Fitting a nanobody to the putative protease YdeA

How does a binder cover greasy side chains while satisfying the polar backbone that runs between them? That was the problem posed by this site on the putative protease YdeA from Clostridium, where a leucine-rich strand lay among helices bearing aliphatic, aromatic and charged groups. Every structure and binding change described here was predicted computationally, not observed in an experiment.

The target sequence was: MKKEILVFIFDGYADWESAYICSELNGAETDYIVKTISIDKEPKVSMGGFRIIPDYSVIDHPKNFEMLLLIGGYAWSEQKNNAIKPVVEHAVQNHIHSSSNL

The starting nanobody, 123 residues long, was: QVQLVESGGGLAQAGGSLRLSCAASGRIFDVPIMAWFRQPPGKEREFVAAGIFNLGLTYYADSVKGRFTISRDNAKNTVYLQMNSLKPEDTAVYYCAAGSIVPVTREGAYQYWGQGTQVTVSS

Residues are numbered sequentially along each chain, not by an antibody scheme. At the outset, the binder's CDR3 loop made backbone hydrogen bonds with the target strand, Ser100 to Leu70 and Val102 to Leu68. CDR2 lay against the target's helical residues from Trp76 to Val92, and CDR1 reached its Trp16, Glu17 and Leu70. Each step altered the best design so far, the incumbent.

The first step combined p.Tyr59Val in CDR2 with p.Gly108Phe in CDR3, and computed binding stayed about level. Val59 kept the tyrosine's contact with target Val92 and added Ile96, while Phe108 reached target Met67. Other contacts came and went, with CDR1 losing its packing against target Trp16 and Glu17, so gains and losses may have cancelled. The starting design remained the incumbent.

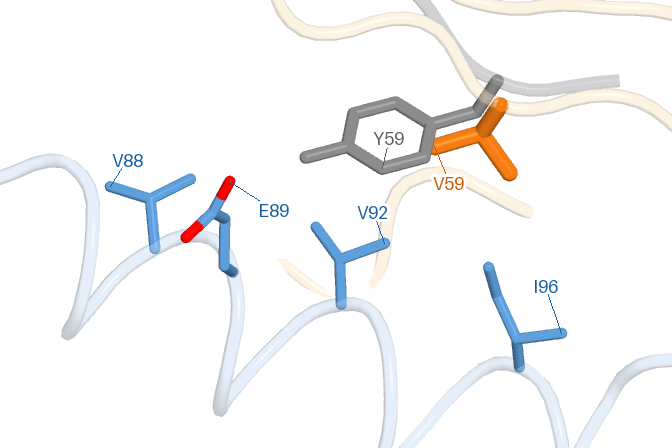
The p.Tyr59Val substitution near target Val92 and Ile96, with the old side chain gray, the new one orange and target residues blue. Here and below, any dashes link polar atoms that lie close in one sampled model; a bond that most other predictions lack is treated as absent in the text.

Next came p.Asp30Leu in CDR1, which left computed binding essentially unchanged. The aspartate had sat close to the like charge of target Glu17. Leucine packed against both Glu17 and Trp16, and binder Phe29 gained a backbone hydrogen bond to target Gly73. These attractive contacts did not explain the flat result, and the substitution was set aside.

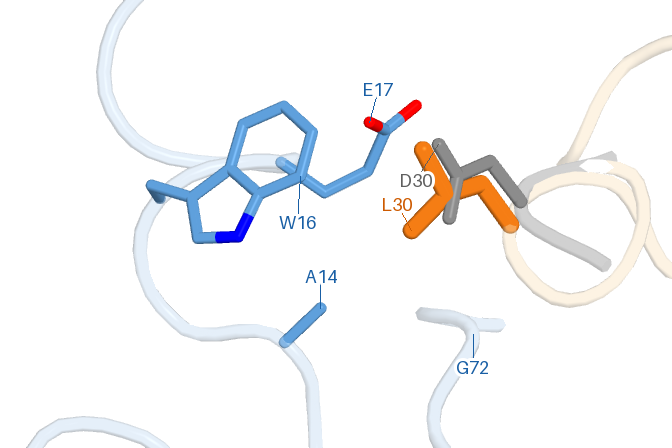
The p.Asp30Leu substitution beside target Ala14, Trp16, Glu17 and Gly72.

With p.Arg27His in CDR1 and p.Ala109Gln in CDR3, computed binding held steady. Histidine gave up the arginine's contact with target Trp16, and position 109 traded a glancing touch on target Leu102 for one on Met67. Both positions appeared peripheral, and neither change was kept.

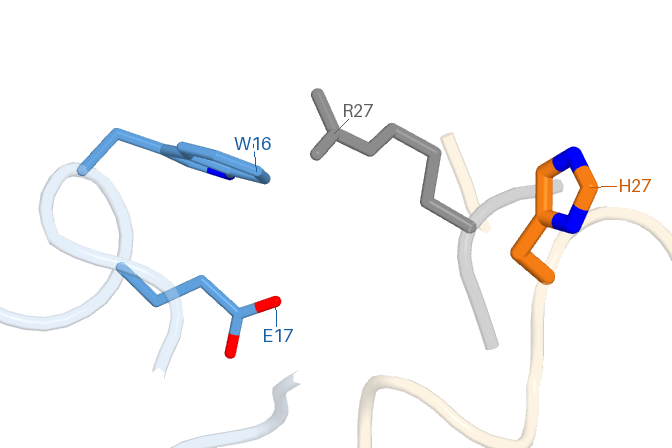
The p.Arg27His substitution with target Trp16 and Glu17.

The fourth step was p.Pro103Gln in CDR3, and computed binding went up. Proline had rested on target His95, whereas glutamine reached Met67 as well. Farther away, binder Asn54 gained packing against target Trp76 and Ser77, and binder Asp30 eased off target Glu17. Removing the rigid proline ring may have let the whole interface settle differently. This design became the incumbent.

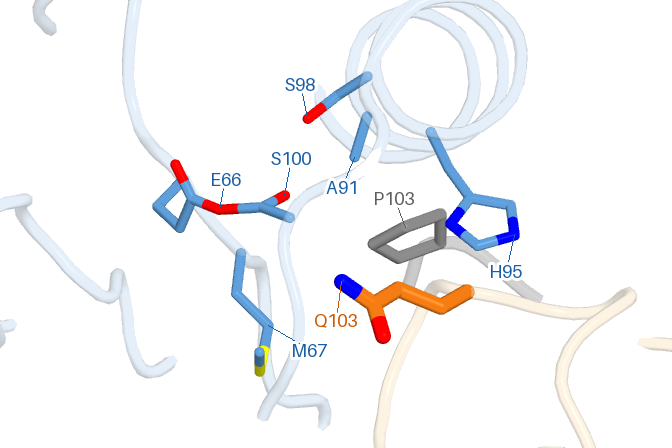
The p.Pro103Gln substitution among target Glu66, Met67, Ala91 and His95.

When p.Arg27Leu was paired with p.Val102Tyr, computed binding went down. Position 27 had no stable contact before or after. Val102, however, had nestled against target Leu68, Leu70 and Ala91, while tyrosine lay against Met67 and Leu69 and lost the backbone hydrogen bond to Leu68. The ring was probably too large for the valine's place, although it was not tested alone. The pair was dropped.

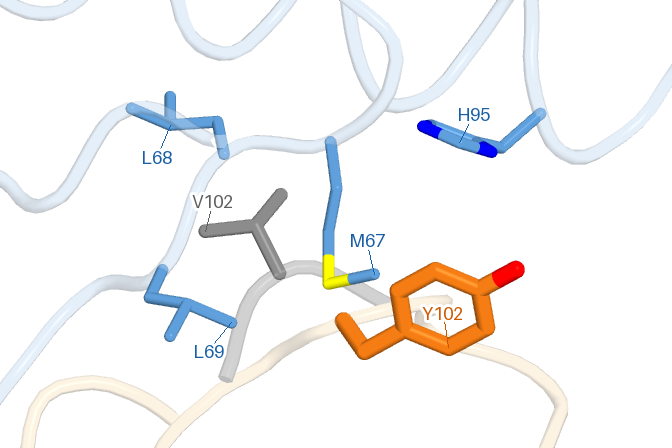
The p.Val102Tyr substitution near target Met67, Leu68, Leu69 and His95, with the old binder laid onto the new pose.

The sixth step joined p.Phe29Leu in CDR1 to p.Ile52Arg in CDR2, and computed binding went down sharply. The binder could no longer be placed reliably, so there were no new contacts to read. Phe29 had only grazed target Gly73 and Tyr74, but Ile52 had leaned on target Leu70. Forcing a long, charged arginine against that leucine was a plausible, unproven cause. The incumbent stood.

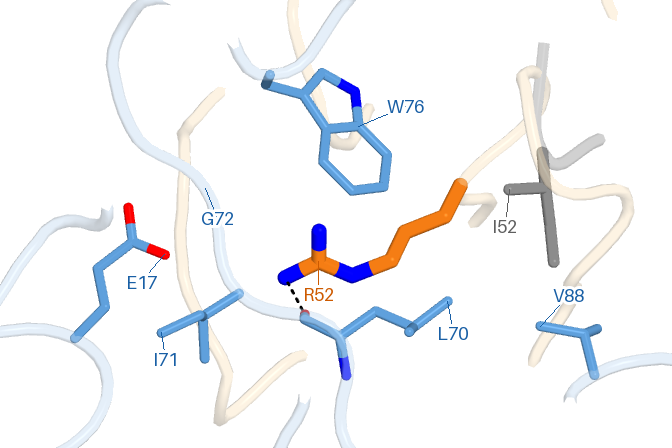
The p.Ile52Arg substitution with target Glu17, Leu70, Trp76 and Val88.

Two CDR3 substitutions, p.Gln103Tyr and p.Thr105Gly, made no appreciable difference to computed binding. Tyrosine stayed on target His95 but lost Met67, and glycine gave up the threonine's hydrogen bond to His95. Neither lost interaction seemed essential, which argued against Met67 contact as the sole reason for the earlier gain. Gln103 and Thr105 stayed.

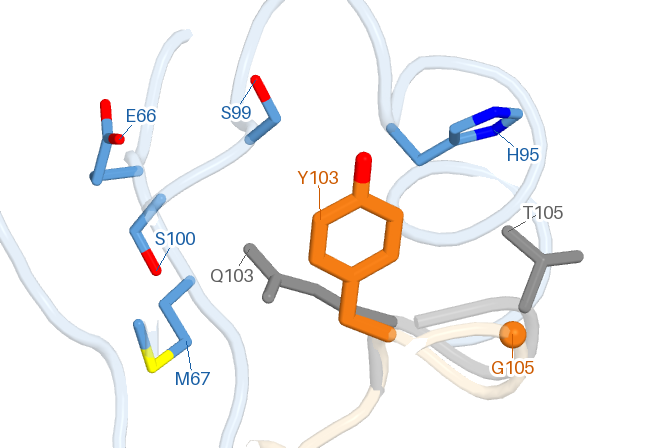
The p.Gln103Tyr and p.Thr105Gly substitutions near target Glu66, Met67 and His95.

After p.Phe29Val, computed binding was much as before. Valine packed against target Trp16 and Gly72, where phenylalanine had skimmed Gly73 and Tyr74. The change was not adopted, but tolerance of a smaller aliphatic residue here strengthened the suspicion against arginine in the sixth step.

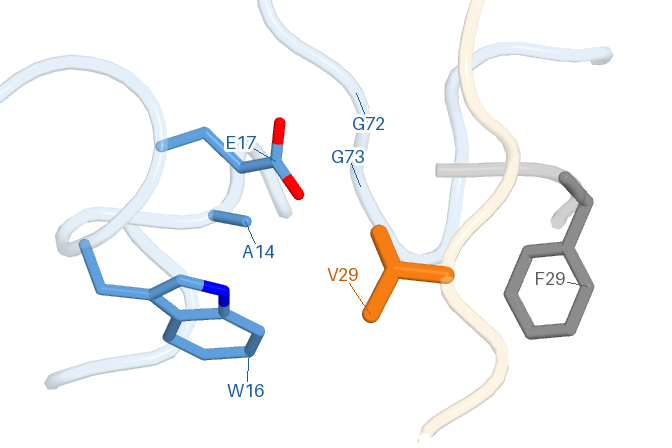
The p.Phe29Val substitution near target Trp16, Gly72 and Gly73, with the old binder superimposed on the new pose.

The ninth step tried p.Asp30Leu alongside p.Gln103Met, and computed binding hardly moved. Leu30 again covered target Trp16 and Glu17, and the backbone bond from binder Phe29 to target Gly73 reappeared. Methionine matched the glutamine's contacts with target Met67 and His95, suggesting that position 103 did not need an amide. The incumbent was retained.

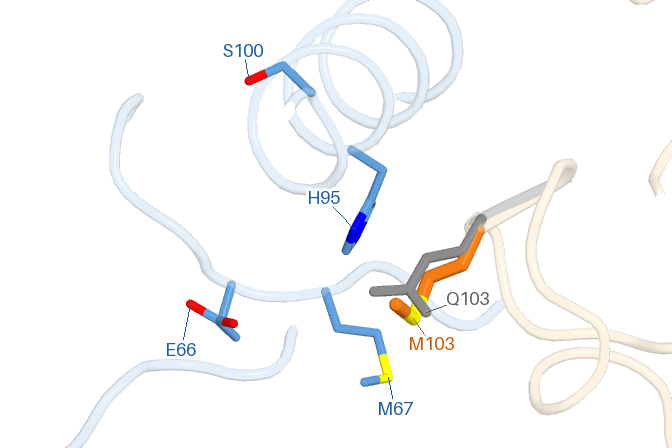
The p.Gln103Met substitution beside target Glu66, Met67 and His95.

In CDR2, p.Asn54Phe left computed binding about the same. Asparagine had touched target Trp76 and Ser77, and the ring now lay on Trp76 and Leu70. Its binder neighbor Leu55 lost contact with that tryptophan, so one hydrophobic contact may simply have replaced another. Phenylalanine was not carried forward.

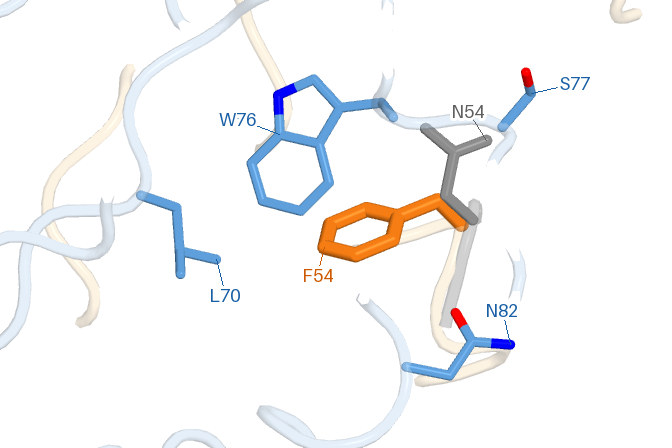
The p.Asn54Phe substitution among target Leu70, Trp76, Ser77 and Asn82.

The eleventh step put p.Asp30Leu and p.Pro32Leu together in CDR1, and computed binding went up. Leu30 replaced the aspartate's faint contacts with packing against target Trp16 and Glu17, and the backbones of binder residues 29 and 30 bonded to target Gly73 and Gly72, respectively. Leu32 kept the proline's target partners, Leu70 and Trp76, while binder Ile52 came away from Leu70. Because Leu30 had twice brought no gain, Leu32 or the combination was probably responsible, perhaps through a more pliable loop that filled the space better. Both entered the incumbent.

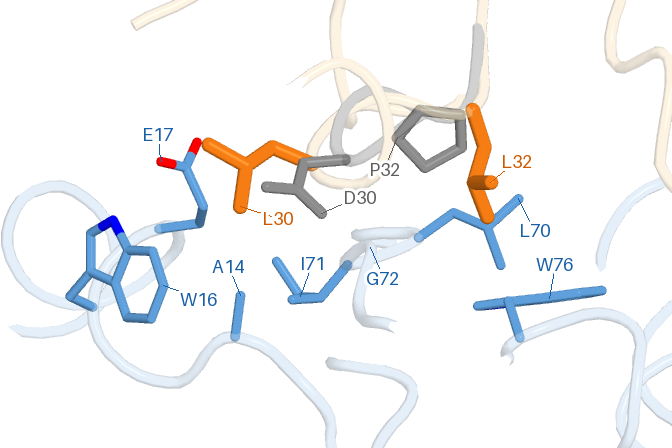
The p.Asp30Leu and p.Pro32Leu substitutions with target Trp16, Glu17, Leu70, Gly72 and Trp76.

Then came p.Leu55His with p.Gln103Asn, and computed binding went down by a large margin. Leu55 had fitted among target Asn82, Ile84, Lys85 and Val88. Histidine retained only Lys85, through packing and a backbone hydrogen bond. Asn103 kept target His95, lost Met67 and bonded to the backbone of target Leu102. A polar ring in the leucine's largely greasy niche seemed the likelier cause, though the two effects were not separated. Both were discarded.

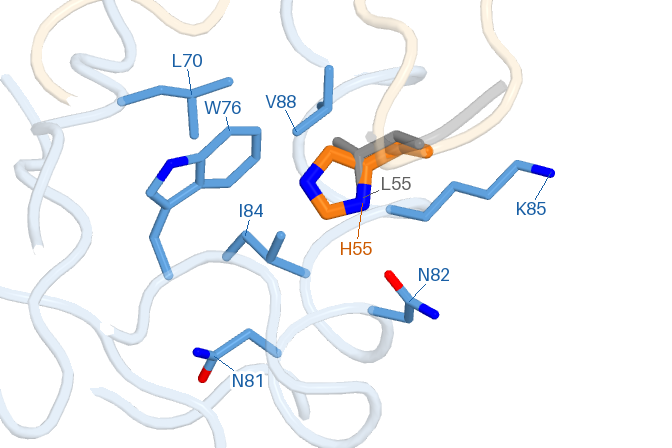
The p.Leu55His substitution among target Trp76, Asn82, Ile84, Lys85 and Val88.

With p.Asn54Asp in CDR2 and p.Ser100Ile in CDR3, computed binding went up. Aspartate stayed against target Trp76 and added a hydrogen bond to Ser77, whose hydroxyl was a natural partner for a carboxylate. Isoleucine preserved the serine's backbone bond to target Leu70 and added packing against Glu17, Leu69 and Leu70, as suited a branched, strand-favoring residue. Either substitution could have supplied the gain, which came despite the loss of the bond from binder Leu30 to target Gly72. The pair was carried forward.

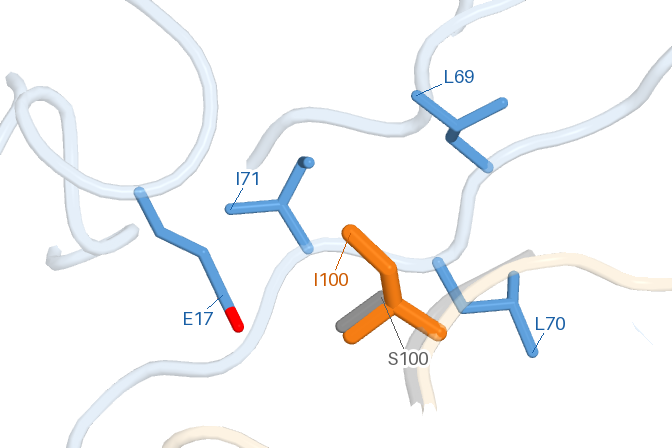
The p.Ser100Ile substitution beside target Glu17, Leu69, Leu70 and Ile71.

The fourteenth step, p.Arg106Ser in CDR3, had no clear effect on computed binding. Arginine had rested against target Leu102, while the short serine only brushed His95. That outlying contact apparently contributed little, and the incumbent kept its arginine.

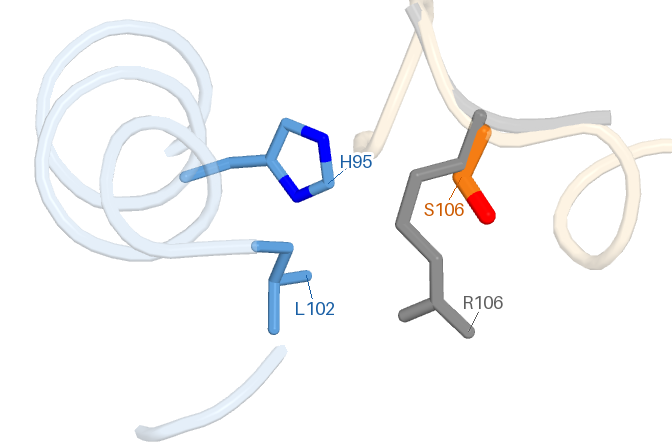
The p.Arg106Ser substitution with target His95 and Leu102.

Combining p.Leu32Pro with p.Ile100Val sent computed binding down. Proline still touched target Leu70 and Trp76 and added Gly72. Valine held the backbone bond to target Leu70 but, being one carbon smaller, lost the isoleucine's packing against Glu17, Leu69 and Leu70. The result fitted a preference for larger aliphatic side chains around Leu70, without showing which position mattered more. Leu32 and Ile100 remained.

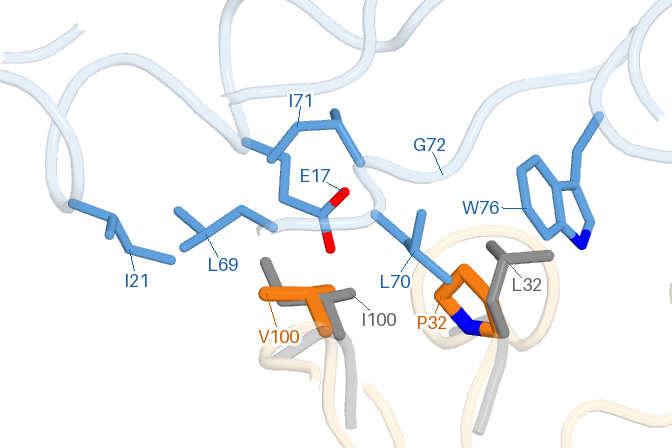
The p.Ile100Val and p.Leu32Pro substitutions near target Glu17, Leu69, Leu70, Gly72 and Trp76.

Following p.Val104Ile in CDR3, computed binding stayed roughly where it was. Both side chains lay against target Val92, and the extra carbon found no new partner. Valine was retained.

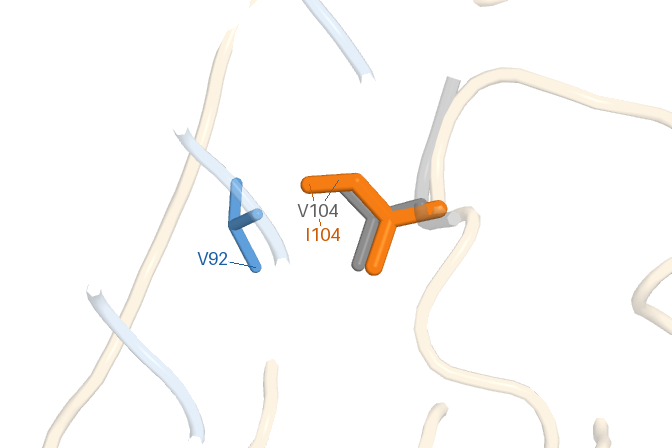
The p.Val104Ile substitution beside target Val92.

One residue along, p.Thr105Phe left computed binding about level. Threonine had no persistent contact in this incumbent, whereas phenylalanine spread over target Val92, His95 and Ile96. The contacts did not reveal why this added coverage earned nothing, and it was not kept.

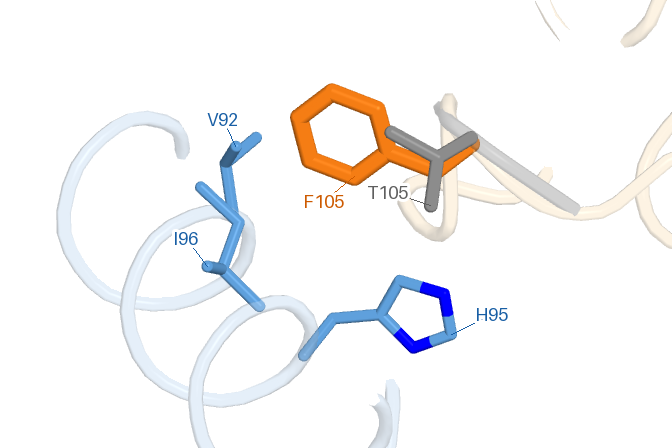
The p.Thr105Phe substitution with target Val92, His95 and Ile96.

The eighteenth step introduced p.Ile101Pro in CDR3, and computed binding went down. Both residues touched target Met67 and Leu69, so the contacts offered no explanation. Position 101 sat between the two binder residues bonded to the target strand, and proline's restricted backbone may have strained that stretch. Isoleucine stayed.

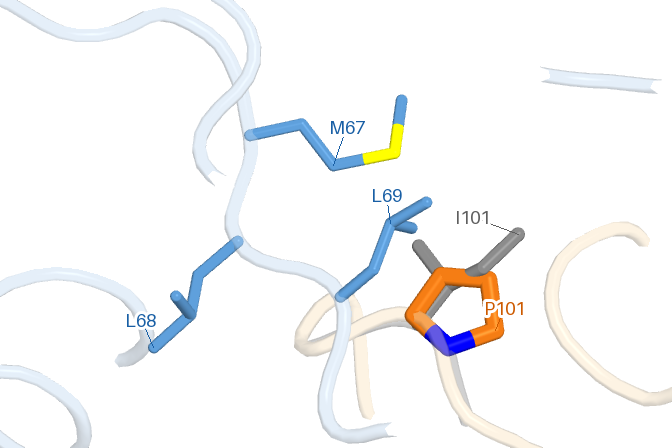
The p.Ile101Pro substitution beside target Met67, Leu68 and Leu69.

When p.Val102Thr was made with p.Thr105Tyr, computed binding was little changed. Threonine, close to valine in shape, kept the backbone pairing with target Leu68 and the packing against Leu68 and Leu70. It lost Ala91 but made another hydrogen bond to the Leu68 backbone, which may have offset the cost of burying a hydroxyl. Tyr105 reached target Ile96 from a previously idle position. The incumbent was not replaced.

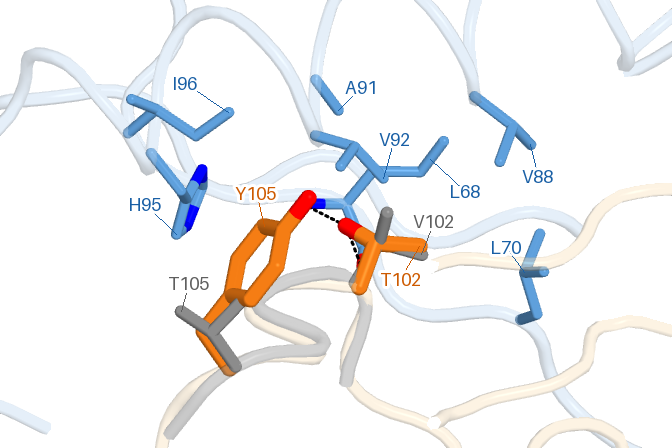
The p.Val102Thr and p.Thr105Tyr substitutions near target Leu68, Leu70, Ala91 and Ile96.

The best design overall was therefore the one from the thirteenth step, carrying p.Asp30Leu, p.Pro32Leu, p.Asn54Asp, p.Ser100Ile and p.Pro103Gln. Its computed binding had gone up greatly from the start, and its interface was predicted with confidence.

Its sequence was: QVQLVESGGGLAQAGGSLRLSCAASGRIFLVLIMAWFRQPPGKEREFVAAGIFDLGLTYYADSVKGRFTISRDNAKNTVYLQMNSLKPEDTAVYYCAAGIIVQVTREGAYQYWGQGTQVTVSS

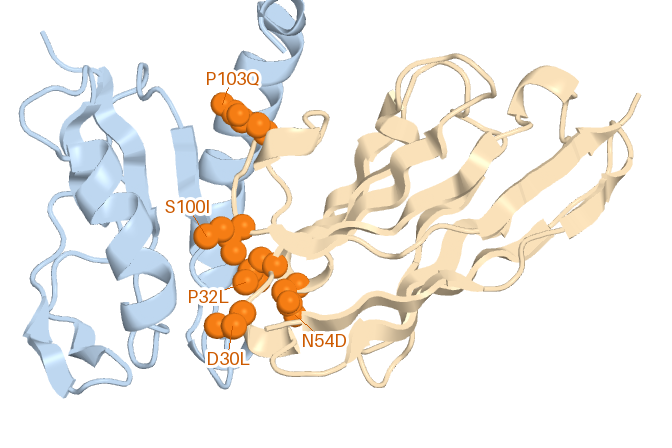
The whole final complex, with the target pale blue, the binder pale orange and side chains that differ from the start as orange spheres.

What, then, did this target want? The predictions favored a CDR3 paired backbone to backbone with target Leu68 and Leu70, with branched side chains covering the strand. That meant isoleucine at binder positions 100 and 101 and a compact residue at 102, where threonine appeared able to stand in for valine. At 103, glutamine was preferred to proline, and methionine or tyrosine seemed acceptable.

Around that core, the favored binder placed Leu30 against target Trp16 and Glu17, Leu32 against target Leu70 and Trp76, and Asp54 within hydrogen-bonding reach of target Ser77, although these gains, like that of Ile100, came only in pairs. Binder Leu55 filled the niche by target Ile84 and Val88, flanked by binder Leu57, which was never varied.

The predictions argued against proline at binder position 101 and, less certainly because each came with a second substitution, against tyrosine at 102, arginine at 52 and histidine at 55. Extra bulk at 104, 105 or 108 brought no clear benefit. On this surface they favored intact backbone pairing and well-fitted aliphatic side chains at the center over added contact at the rim.